The site on this target, a large polyvalent protein-associated domain-containing protein from Bacteroides, poses a problem of mixed chemistry. Its helices present isoleucines and leucines right beside asparagines, serine and glutamates, so a binder has to cover the greasy side chains without leaving the polar ones short of hydrogen bonds.

Target sequence: MNKMTKNNIAMINREPGFRYRLLSRLQSDCDYYLGNGNRCKKHLWAGDEQEQINLMIELHNSFGPDKKPEWLTMDEILEYRNKMVATT

The starting binder is a 124-residue nanobody: QVQLVESGGGLVQPGGSLRLSCAASGFDLDLYSMGWFRQDPGKEREFVAALSGVFGVTAYADSVKGRFTISRDNAKNTLYLQMNNPKPEDTAVYYCARIGNIGSSNTVSNVEYWGQGTQVTVSS

Backbone model:
Amino acid sequence: MNKMTKNNIAMINREPGFRYRLLSRLQSDCDYYLGNGNRCKKHLWAGDEQEQINLMIELHNSFGPDKKPEWLTMDEILEYRNKMVATT
Amino acid sequence: QVQLVESGGGLVQPGGSLRLSCAASGFDLDLYSMGWFRQDPGKEREFVAALSGVFGVTAYADSVKGRFTISRDNAKNTLYLQMNNPKPEDTAVYYCARIGNIGSSNTVSNVEYWGQGTQVTVSS
């Protein structure tokens, strides 16, 4: 298991406040990447489109059904994936 | 609604093999962390194996490493546990589970949904 994957597993096990703030930061980075950031992956928290999306998916899943953030749905995360990550 | 339905349990000889299946419905299995747990009568459920949703990692209990393999078929929305070289101590009810997050503990406290269980009996 590589160092990035170990760090990501540690983050999804942090307290809920941290996980909400990180997920919000990841979304903001995606919005910038798709807009004024001109698709520059250096502006992504994870530094890589697929790793960014994978962390967002796992963070979102780490919340139970009644604890999901009101401001981000799984469908929206998957739409970021469609716009940011090559399908092949 | 989330449902997990295990199948493939039964009697197996020591040194043989058996594959358990878990058909998932109500969610896309490829987005979620999944696990297998097992239980002896009168004891707590114990962790067997887990597979992360998108991180690409697996975890195994020490007692099954090298013998059991967790996998999935996303097209069939089905999780598997391949049990090679089973031993009498592997006799238990096996449960499929959806886990909120894959972590270092992989305990029952991380389980969001349980299947009904399937009995595996390894003859002596």

Residues are numbered sequentially along each chain, not by an antibody scheme. All structures and effects on binding described here are a model's predictions, and none has been measured.

At the start, the binder's CDR1 lies against the target's Ile57, Asn61 and Leu78. CDR2 hydrogen-bonds to the target's Asn54 and Glu58 and covers the patch around Ile9 and Leu55, while CDR3 reaches the target's Ile12 and Asn13.

## Mutant 1: Glu112→Leu

The binder's Glu112, in CDR3, only grazes the target's Asn61, Phe63 and Gly64. Swap in leucine and the binder ends up a stronger one in the prediction. Leu112 rests on the target's Gly64, and new hydrogen bonds run from the binder's Ser33 and Phe55 backbone to the target's Glu58, and between the backbones of binder Gly100 and target Ser62. Replacing a poorly used charge with a nonpolar group probably lets the loops settle closer. This becomes the best design so far.

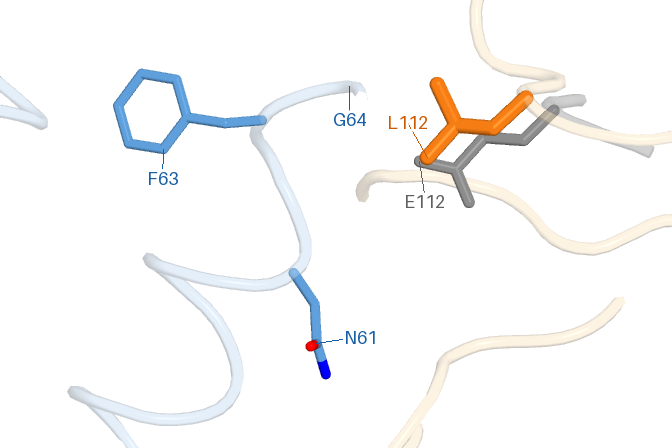
Glu112→Leu near the target's Asn61, Phe63 and Gly64, with the old side chain gray, the new one orange and target residues blue. In every panel, a dashed line is a polar contact in that particular model; the text counts only contacts that most of the models share.

## Mutant 2: Ser52→Ala and Gly100→Ala

The binder's Ser52, in CDR2, brushes the target's Glu58, and Gly100, in CDR3, makes the backbone hydrogen bond to Ser62. Predicted binding after both become alanine deteriorates sharply. The model cannot place this mutant reliably. One mutation removes a hydroxyl and the other restricts a flexible backbone, and this pair alone cannot say which matters.

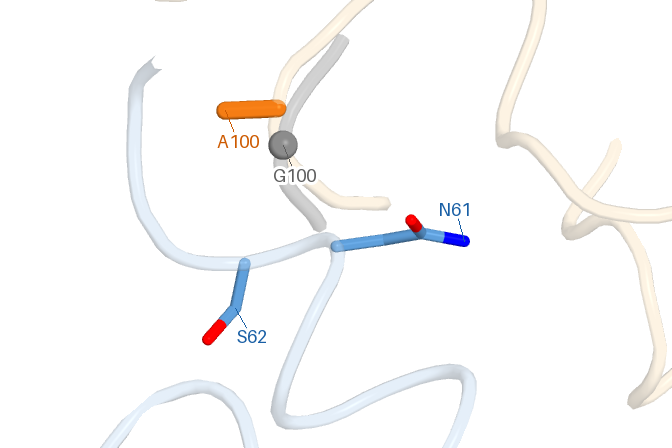
Gly100→Ala beside the target's Asn61 and Ser62.

## Mutant 3: Phe55→Tyr

The binder is altered by Phe55→Tyr, at a CDR2 ring that contacts the target's Asn8, Ile9, Ile12, Asn54, Leu55 and Glu58. Its modelled grip is thereby greatly loosened, and no trustworthy complex emerges. The added hydroxyl needs room and a partner, which it may not find with the surrounding loops as they stand.

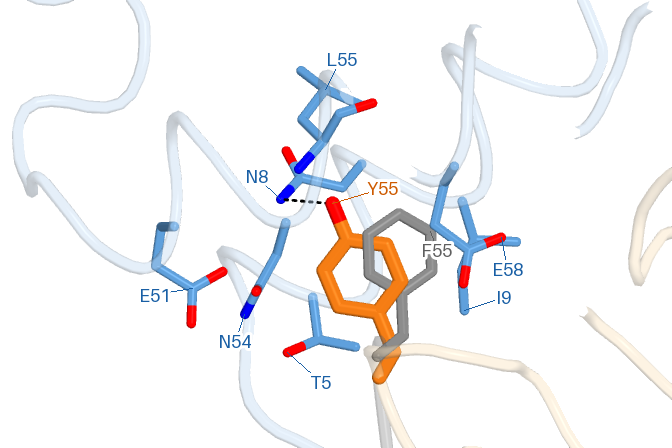
Phe55→Tyr among the target's Thr5, Asn8, Ile9, Asn54, Leu55 and Glu58.

## Mutant 4: Leu31→His

The binder's Leu31, in CDR1, leans on the target's Leu78 and hydrogen-bonds to Asn61 through its backbone. Swap in histidine and the binder is predicted to end up far weaker, with no clear binding position. A flat, polar ring is plausibly a poor substitute in a leucine-to-leucine contact.

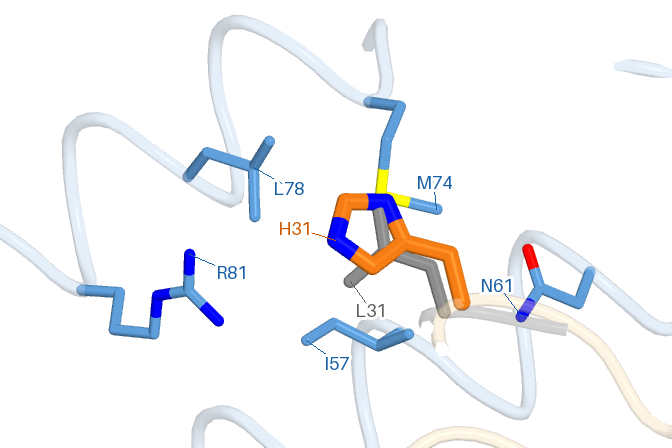
Leu31→His, laid onto the earlier design's pose, near the target's Ile57, Asn61 and Leu78.

## Mutant 5: Gly53→Asn and Ile102→Leu

Both binder residues use their backbones to hydrogen-bond to the target, Gly53 in CDR2 to Glu58 and Ile102 in CDR3 to Asn13. Computed binding after Gly53→Asn and Ile102→Leu deteriorates severely, and the arrangement of the complex is uncertain. A new side chain at 53 or shifted branching at 102 could disturb those bonds, but the effects cannot be separated.

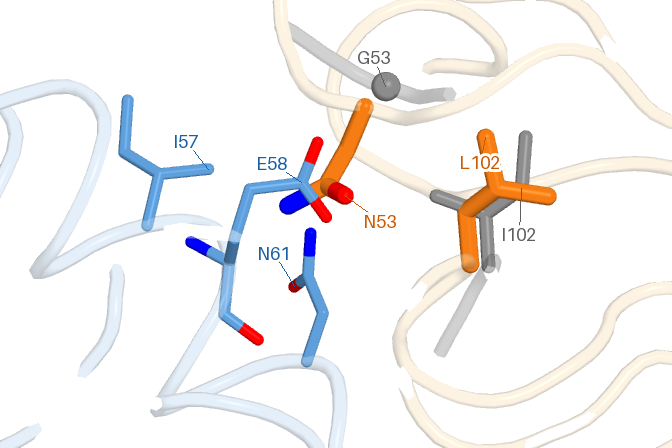
Gly53→Asn and Ile102→Leu, laid onto the earlier design's pose, with the target's Ile57, Glu58 and Asn61.

## Mutant 6: Val54→Thr

The binder is altered by Val54→Thr, in CDR2, where valine sits against the target's Asn54, Ile57 and Glu58 and bonds to Glu58 through its backbone. Its predicted grip is kept about as it was. Threonine, similar in shape, retains these contacts and adds hydrogen bonds to the target's Glu58 and Asn54 backbone. However, the binder's Phe55 loses its backbone bond and Leu112 leaves Gly64, so gains and losses may cancel. Valine stays.

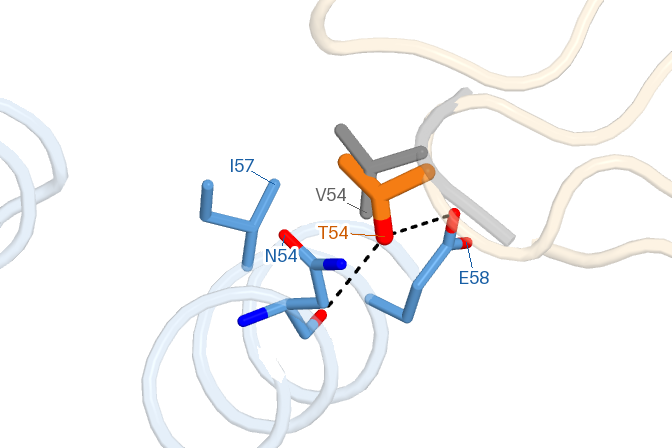
Val54→Thr against the target's Asn54, Ile57 and Glu58.

## Mutant 7: Val57→Met

The binder's Val57, in CDR2, touches the target's Met1 and Ile9. Swap in methionine and the modelled binder ends up much weaker, without a dependable docking position. Both side chains are nonpolar, so the trouble is more likely methionine's extra length than its chemistry.

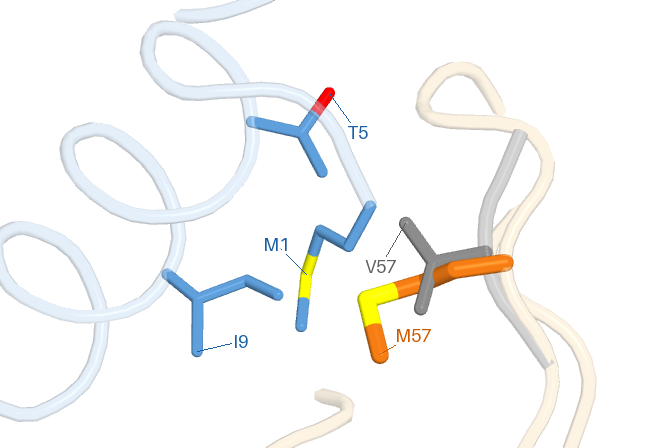
Val57→Met near the target's Met1, Thr5 and Ile9.

## Mutant 8: Tyr32→Lys and Phe55→Met

The binder's Tyr32, in CDR1, lies on the target's Asn61, while Phe55 fills the patch between Ile9 and Leu55. After Tyr32→Lys and Phe55→Met, predicted binding deteriorates drastically, and the model finds no convincing fit. Two flat rings give way to flexible chains, one of them charged, and either loss could be responsible.

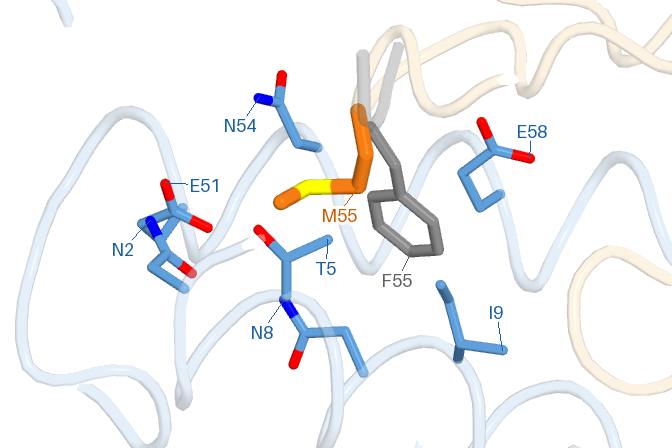
Phe55→Met, laid onto the earlier design's pose, among the target's Thr5, Asn8, Ile9, Asn54 and Glu58.

## Mutant 9: Gly103→Arg and Leu112→Arg

The binder is altered by two arginines in CDR3, replacing Gly103, which skims the target's Ile9 and Asn13, and Leu112, which rests on Gly64. Its computed grip is thereby badly loosened, leaving its placement in doubt. Charged groups may be unwelcome beside the target's isoleucine or its Gly64 loop, though neither mutation is tested alone.

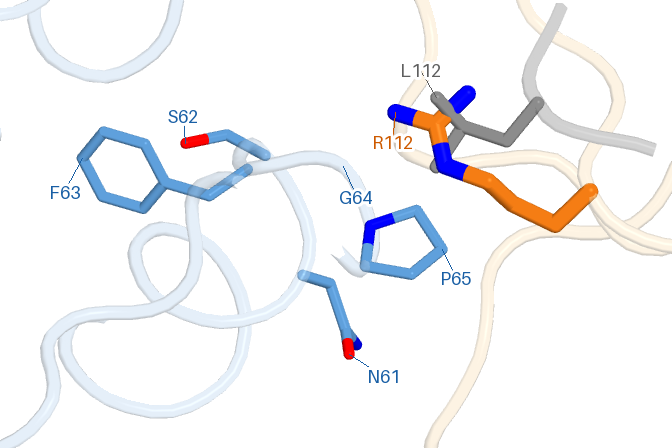
Leu112→Arg beside the target's stretch from Asn61 to Pro65.

## Mutant 10: Ser52→Lys

The binder's Ser52 makes only glancing contact with the target's Glu58. Swap in lysine and the binder ends up far weaker by prediction. Although the opposite charges could in principle pair, no credible complex forms in the model. Serine may have a role in shaping CDR2 that lysine cannot fill.

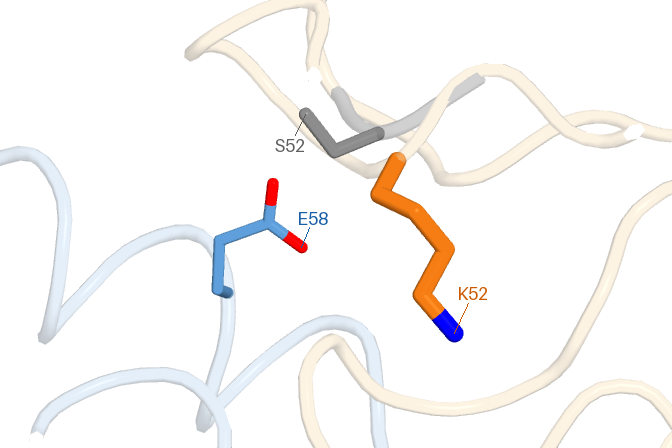
Ser52→Lys, laid onto the earlier design's pose, next to the target's Glu58.

## Mutant 11: Phe55→Leu and Gly103→Asp

The binder's Phe55 spans the target's Ile9, Ile12 and Leu55, and Gly103 lies just within reach of Ile9 and Asn13. Modelled binding after Phe55→Leu and Gly103→Asp deteriorates steeply, with no settled orientation. Leucine covers less surface than a ring, and aspartate brings charge near a greasy patch and the target's Glu58. Either or both could be costly.

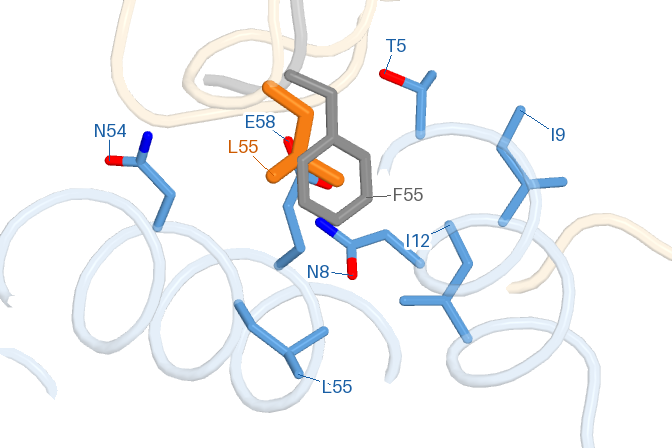
Phe55→Leu among the target's Asn8, Ile9, Ile12, Asn54, Leu55 and Glu58.

## Mutant 12: Leu31→Phe and Tyr32→Phe

The binder is altered by two phenylalanines in CDR1, where Leu31 meets the target's Leu78 and Asn61, and Tyr32 also meets Asn61. Its predicted grip is thereby loosened by a wide margin, and the model cannot position it with assurance. A ring at 31 may fit poorly, as histidine suggests, but the missing tyrosine hydroxyl could matter too.

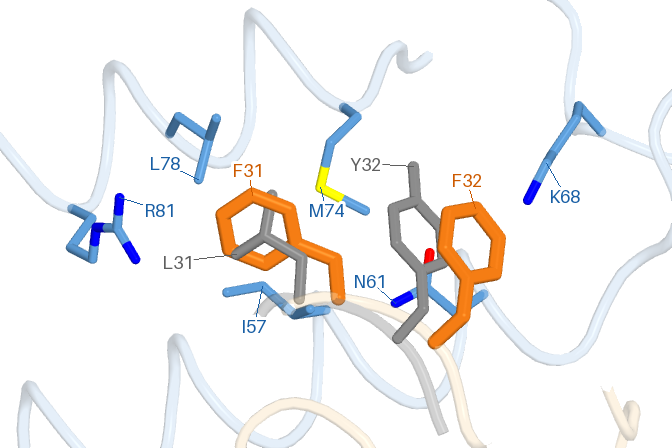
Leu31→Phe and Tyr32→Phe near the target's Ile57, Asn61, Met74 and Leu78.

## Mutant 13: Phe55→Gly

The binder's Phe55 bridges two target helices, one carrying Ile9 and Ile12, the other Asn54, Leu55 and Glu58. Swap in glycine and the binder is expected to end up far weaker. No reliable complex is found, presumably because removing the ring leaves this patch uncovered.

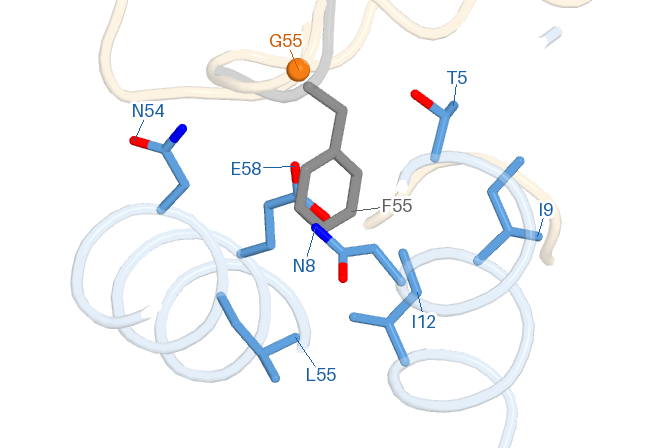
Phe55→Gly among the target's Ile9, Ile12, Asn54, Leu55 and Glu58.

## Mutant 14: Val57→Ile

The binder's Val57 contacts both Met1 and Ile9 of the target. Predicted binding after Val57→Ile deteriorates, though less than with methionine. Ile57 keeps the contact with the target's Ile9 but loses Met1. Taken together, the two substitutions suggest a spot sized for valine, where even one more carbon upsets the fit.

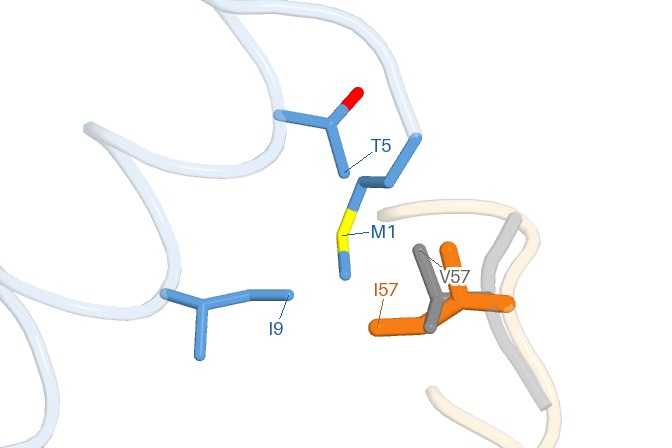
Val57→Ile near the target's Met1, Thr5 and Ile9.

## Mutant 15: Ser52→Ala

The binder is altered by Ser52→Ala alone, at its light contact with the target's Glu58. Its modelled grip is thereby greatly loosened, and where it binds becomes unclear. So slight a contact does not explain this, though the hydroxyl may support CDR2 from within. This mutation could account for mutant 2 by itself, leaving the effect of Gly100→Ala unknown.

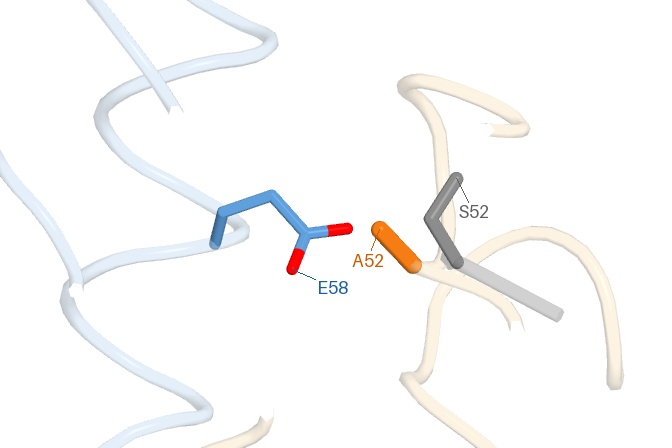
Ser52→Ala next to the target's Glu58.

## Mutant 16: Phe55→Tyr and Gly100→Leu

The binder's Phe55 occupies the patch between the target's helices, and Gly100 is backbone-bonded to the target's Ser62. Swap in Tyr55 and Leu100 and the binder is predicted to end up far stronger. Tyr55 lies against the target's Thr5, Asn8, Asn54 and Glu58, and hydrogen-bonds to Asn8 and the Leu55 backbone. Leu100 presses on Ser62 in place of the backbone bond. The binder's Leu112 moves from the target's Gly64 to Pro65, and Ser33 loses its bond to Glu58.

Tyr55 alone was strongly unfavorable, so Leu100 may shift the binder enough for the hydroxyl to find partners. Leu100 is never tested alone, however, so its own share is unknown. Both mutations enter the best design so far.

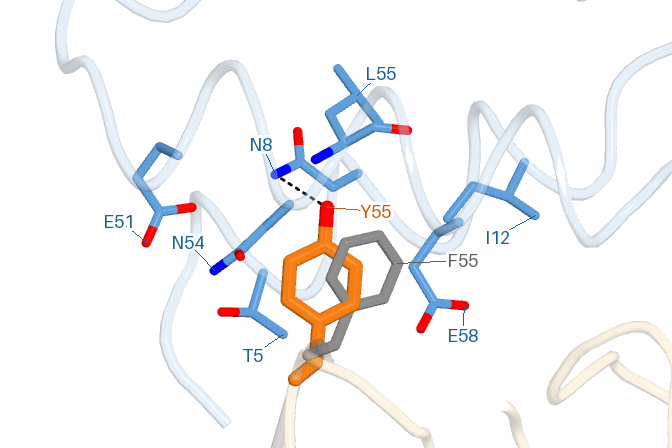
Phe55→Tyr among the target's Thr5, Asn8, Asn54, Leu55 and Glu58.

## Mutant 17: Gly103→Phe

The binder's Gly103 now makes only faint contact with the target's Asn13. Computed binding after Gly103→Phe improves. The ring settles onto the target's Ile9, Ile12 and Glu58, and its backbone hydrogen-bonds to Asn13. The binder's Val54 gives up its backbone bond to Glu58, and Tyr55 loses touch with Asn8. Covering the two isoleucines, which arginine and aspartate are ill suited to do, probably outweighs these losses. Phe103 is carried forward.

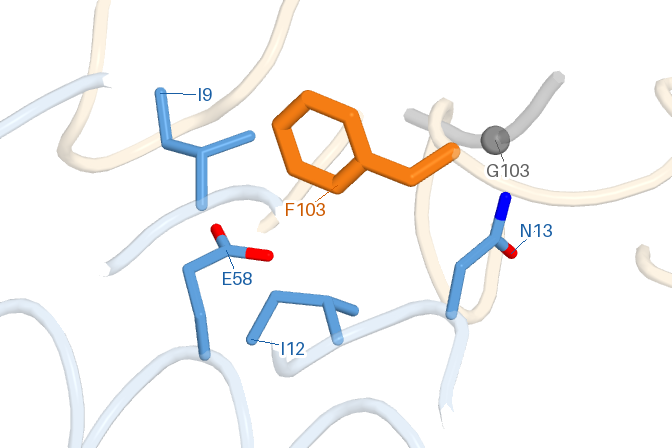
Gly103→Phe against the target's Ile9, Ile12, Asn13 and Glu58.

## Mutant 18: Asn101→Leu and Leu112→Trp

The binder is altered by Asn101→Leu and Leu112→Trp, at CDR3 residues that touch the target's Ile12 and Pro65, respectively. Its predicted grip is thereby much loosened. Leu101 contacts the target's Ser62 instead, and Trp112 spreads over Gly64, Pro65 and Lys68. Meanwhile, the binder's Tyr55 loses Ile9 and its bond to the Leu55 backbone, and Phe103 loses Ile12. One or both mutations seem to gain contact at the edge by pulling the binder off the central patch.

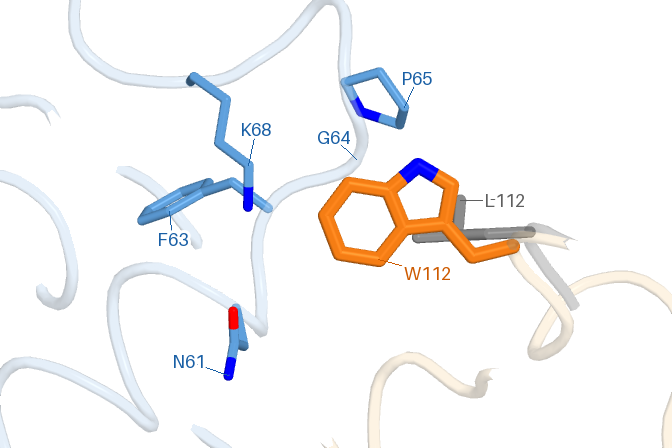
Leu112→Trp near the target's Asn61, Phe63, Gly64, Pro65 and Lys68.

## What this target wants

The best design overall is mutant 17, which carries Phe55→Tyr, Gly100→Leu, Gly103→Phe and Glu112→Leu. It is predicted to bind far better than the starting nanobody, and its interface is modelled with confidence.

Final sequence: QVQLVESGGGLVQPGGSLRLSCAASGFDLDLYSMGWFRQDPGKEREFVAALSGVYGVTAYADSVKGRFTISRDNAKNTLYLQMNNPKPEDTAVYYCARILNIFSSNTVSNVLYWGQGTQVTVSS

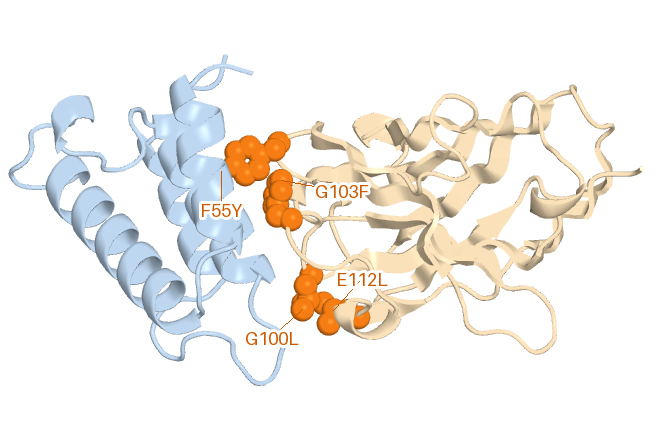
The final complex, with the target pale blue, the binder pale orange and the side chains that differ from the start as orange spheres.

The predictions favor aromatic rings at binder positions 55 and 103. Phe103 covers the target's Ile9 and Ile12, while Tyr55 touches Ile9 and hydrogen-bonds to the Leu55 backbone, though tyrosine is favored only together with Leu100. Around this center, they favor moderately sized nonpolar residues: binder Leu31 on the target's Leu78, Leu112 on Pro65, and Val54 on Asn54 and Ile57, where threonine does about as well. The binder's Tyr32 on Asn61 and Asn101 on Ile12 complete the interface, though neither is varied alone.

The predictions argue against replacing the binder's Ser52 with alanine or lysine, enlarging Val57, putting histidine at 31 or removing the ring at 55. Charges at 103 and 112, and extra bulk at 112, are also suspect, mostly on evidence from paired mutations. Added contacts do not appear to help when they cost the binder its hold on the target's Ile9, Ile12 and Leu55.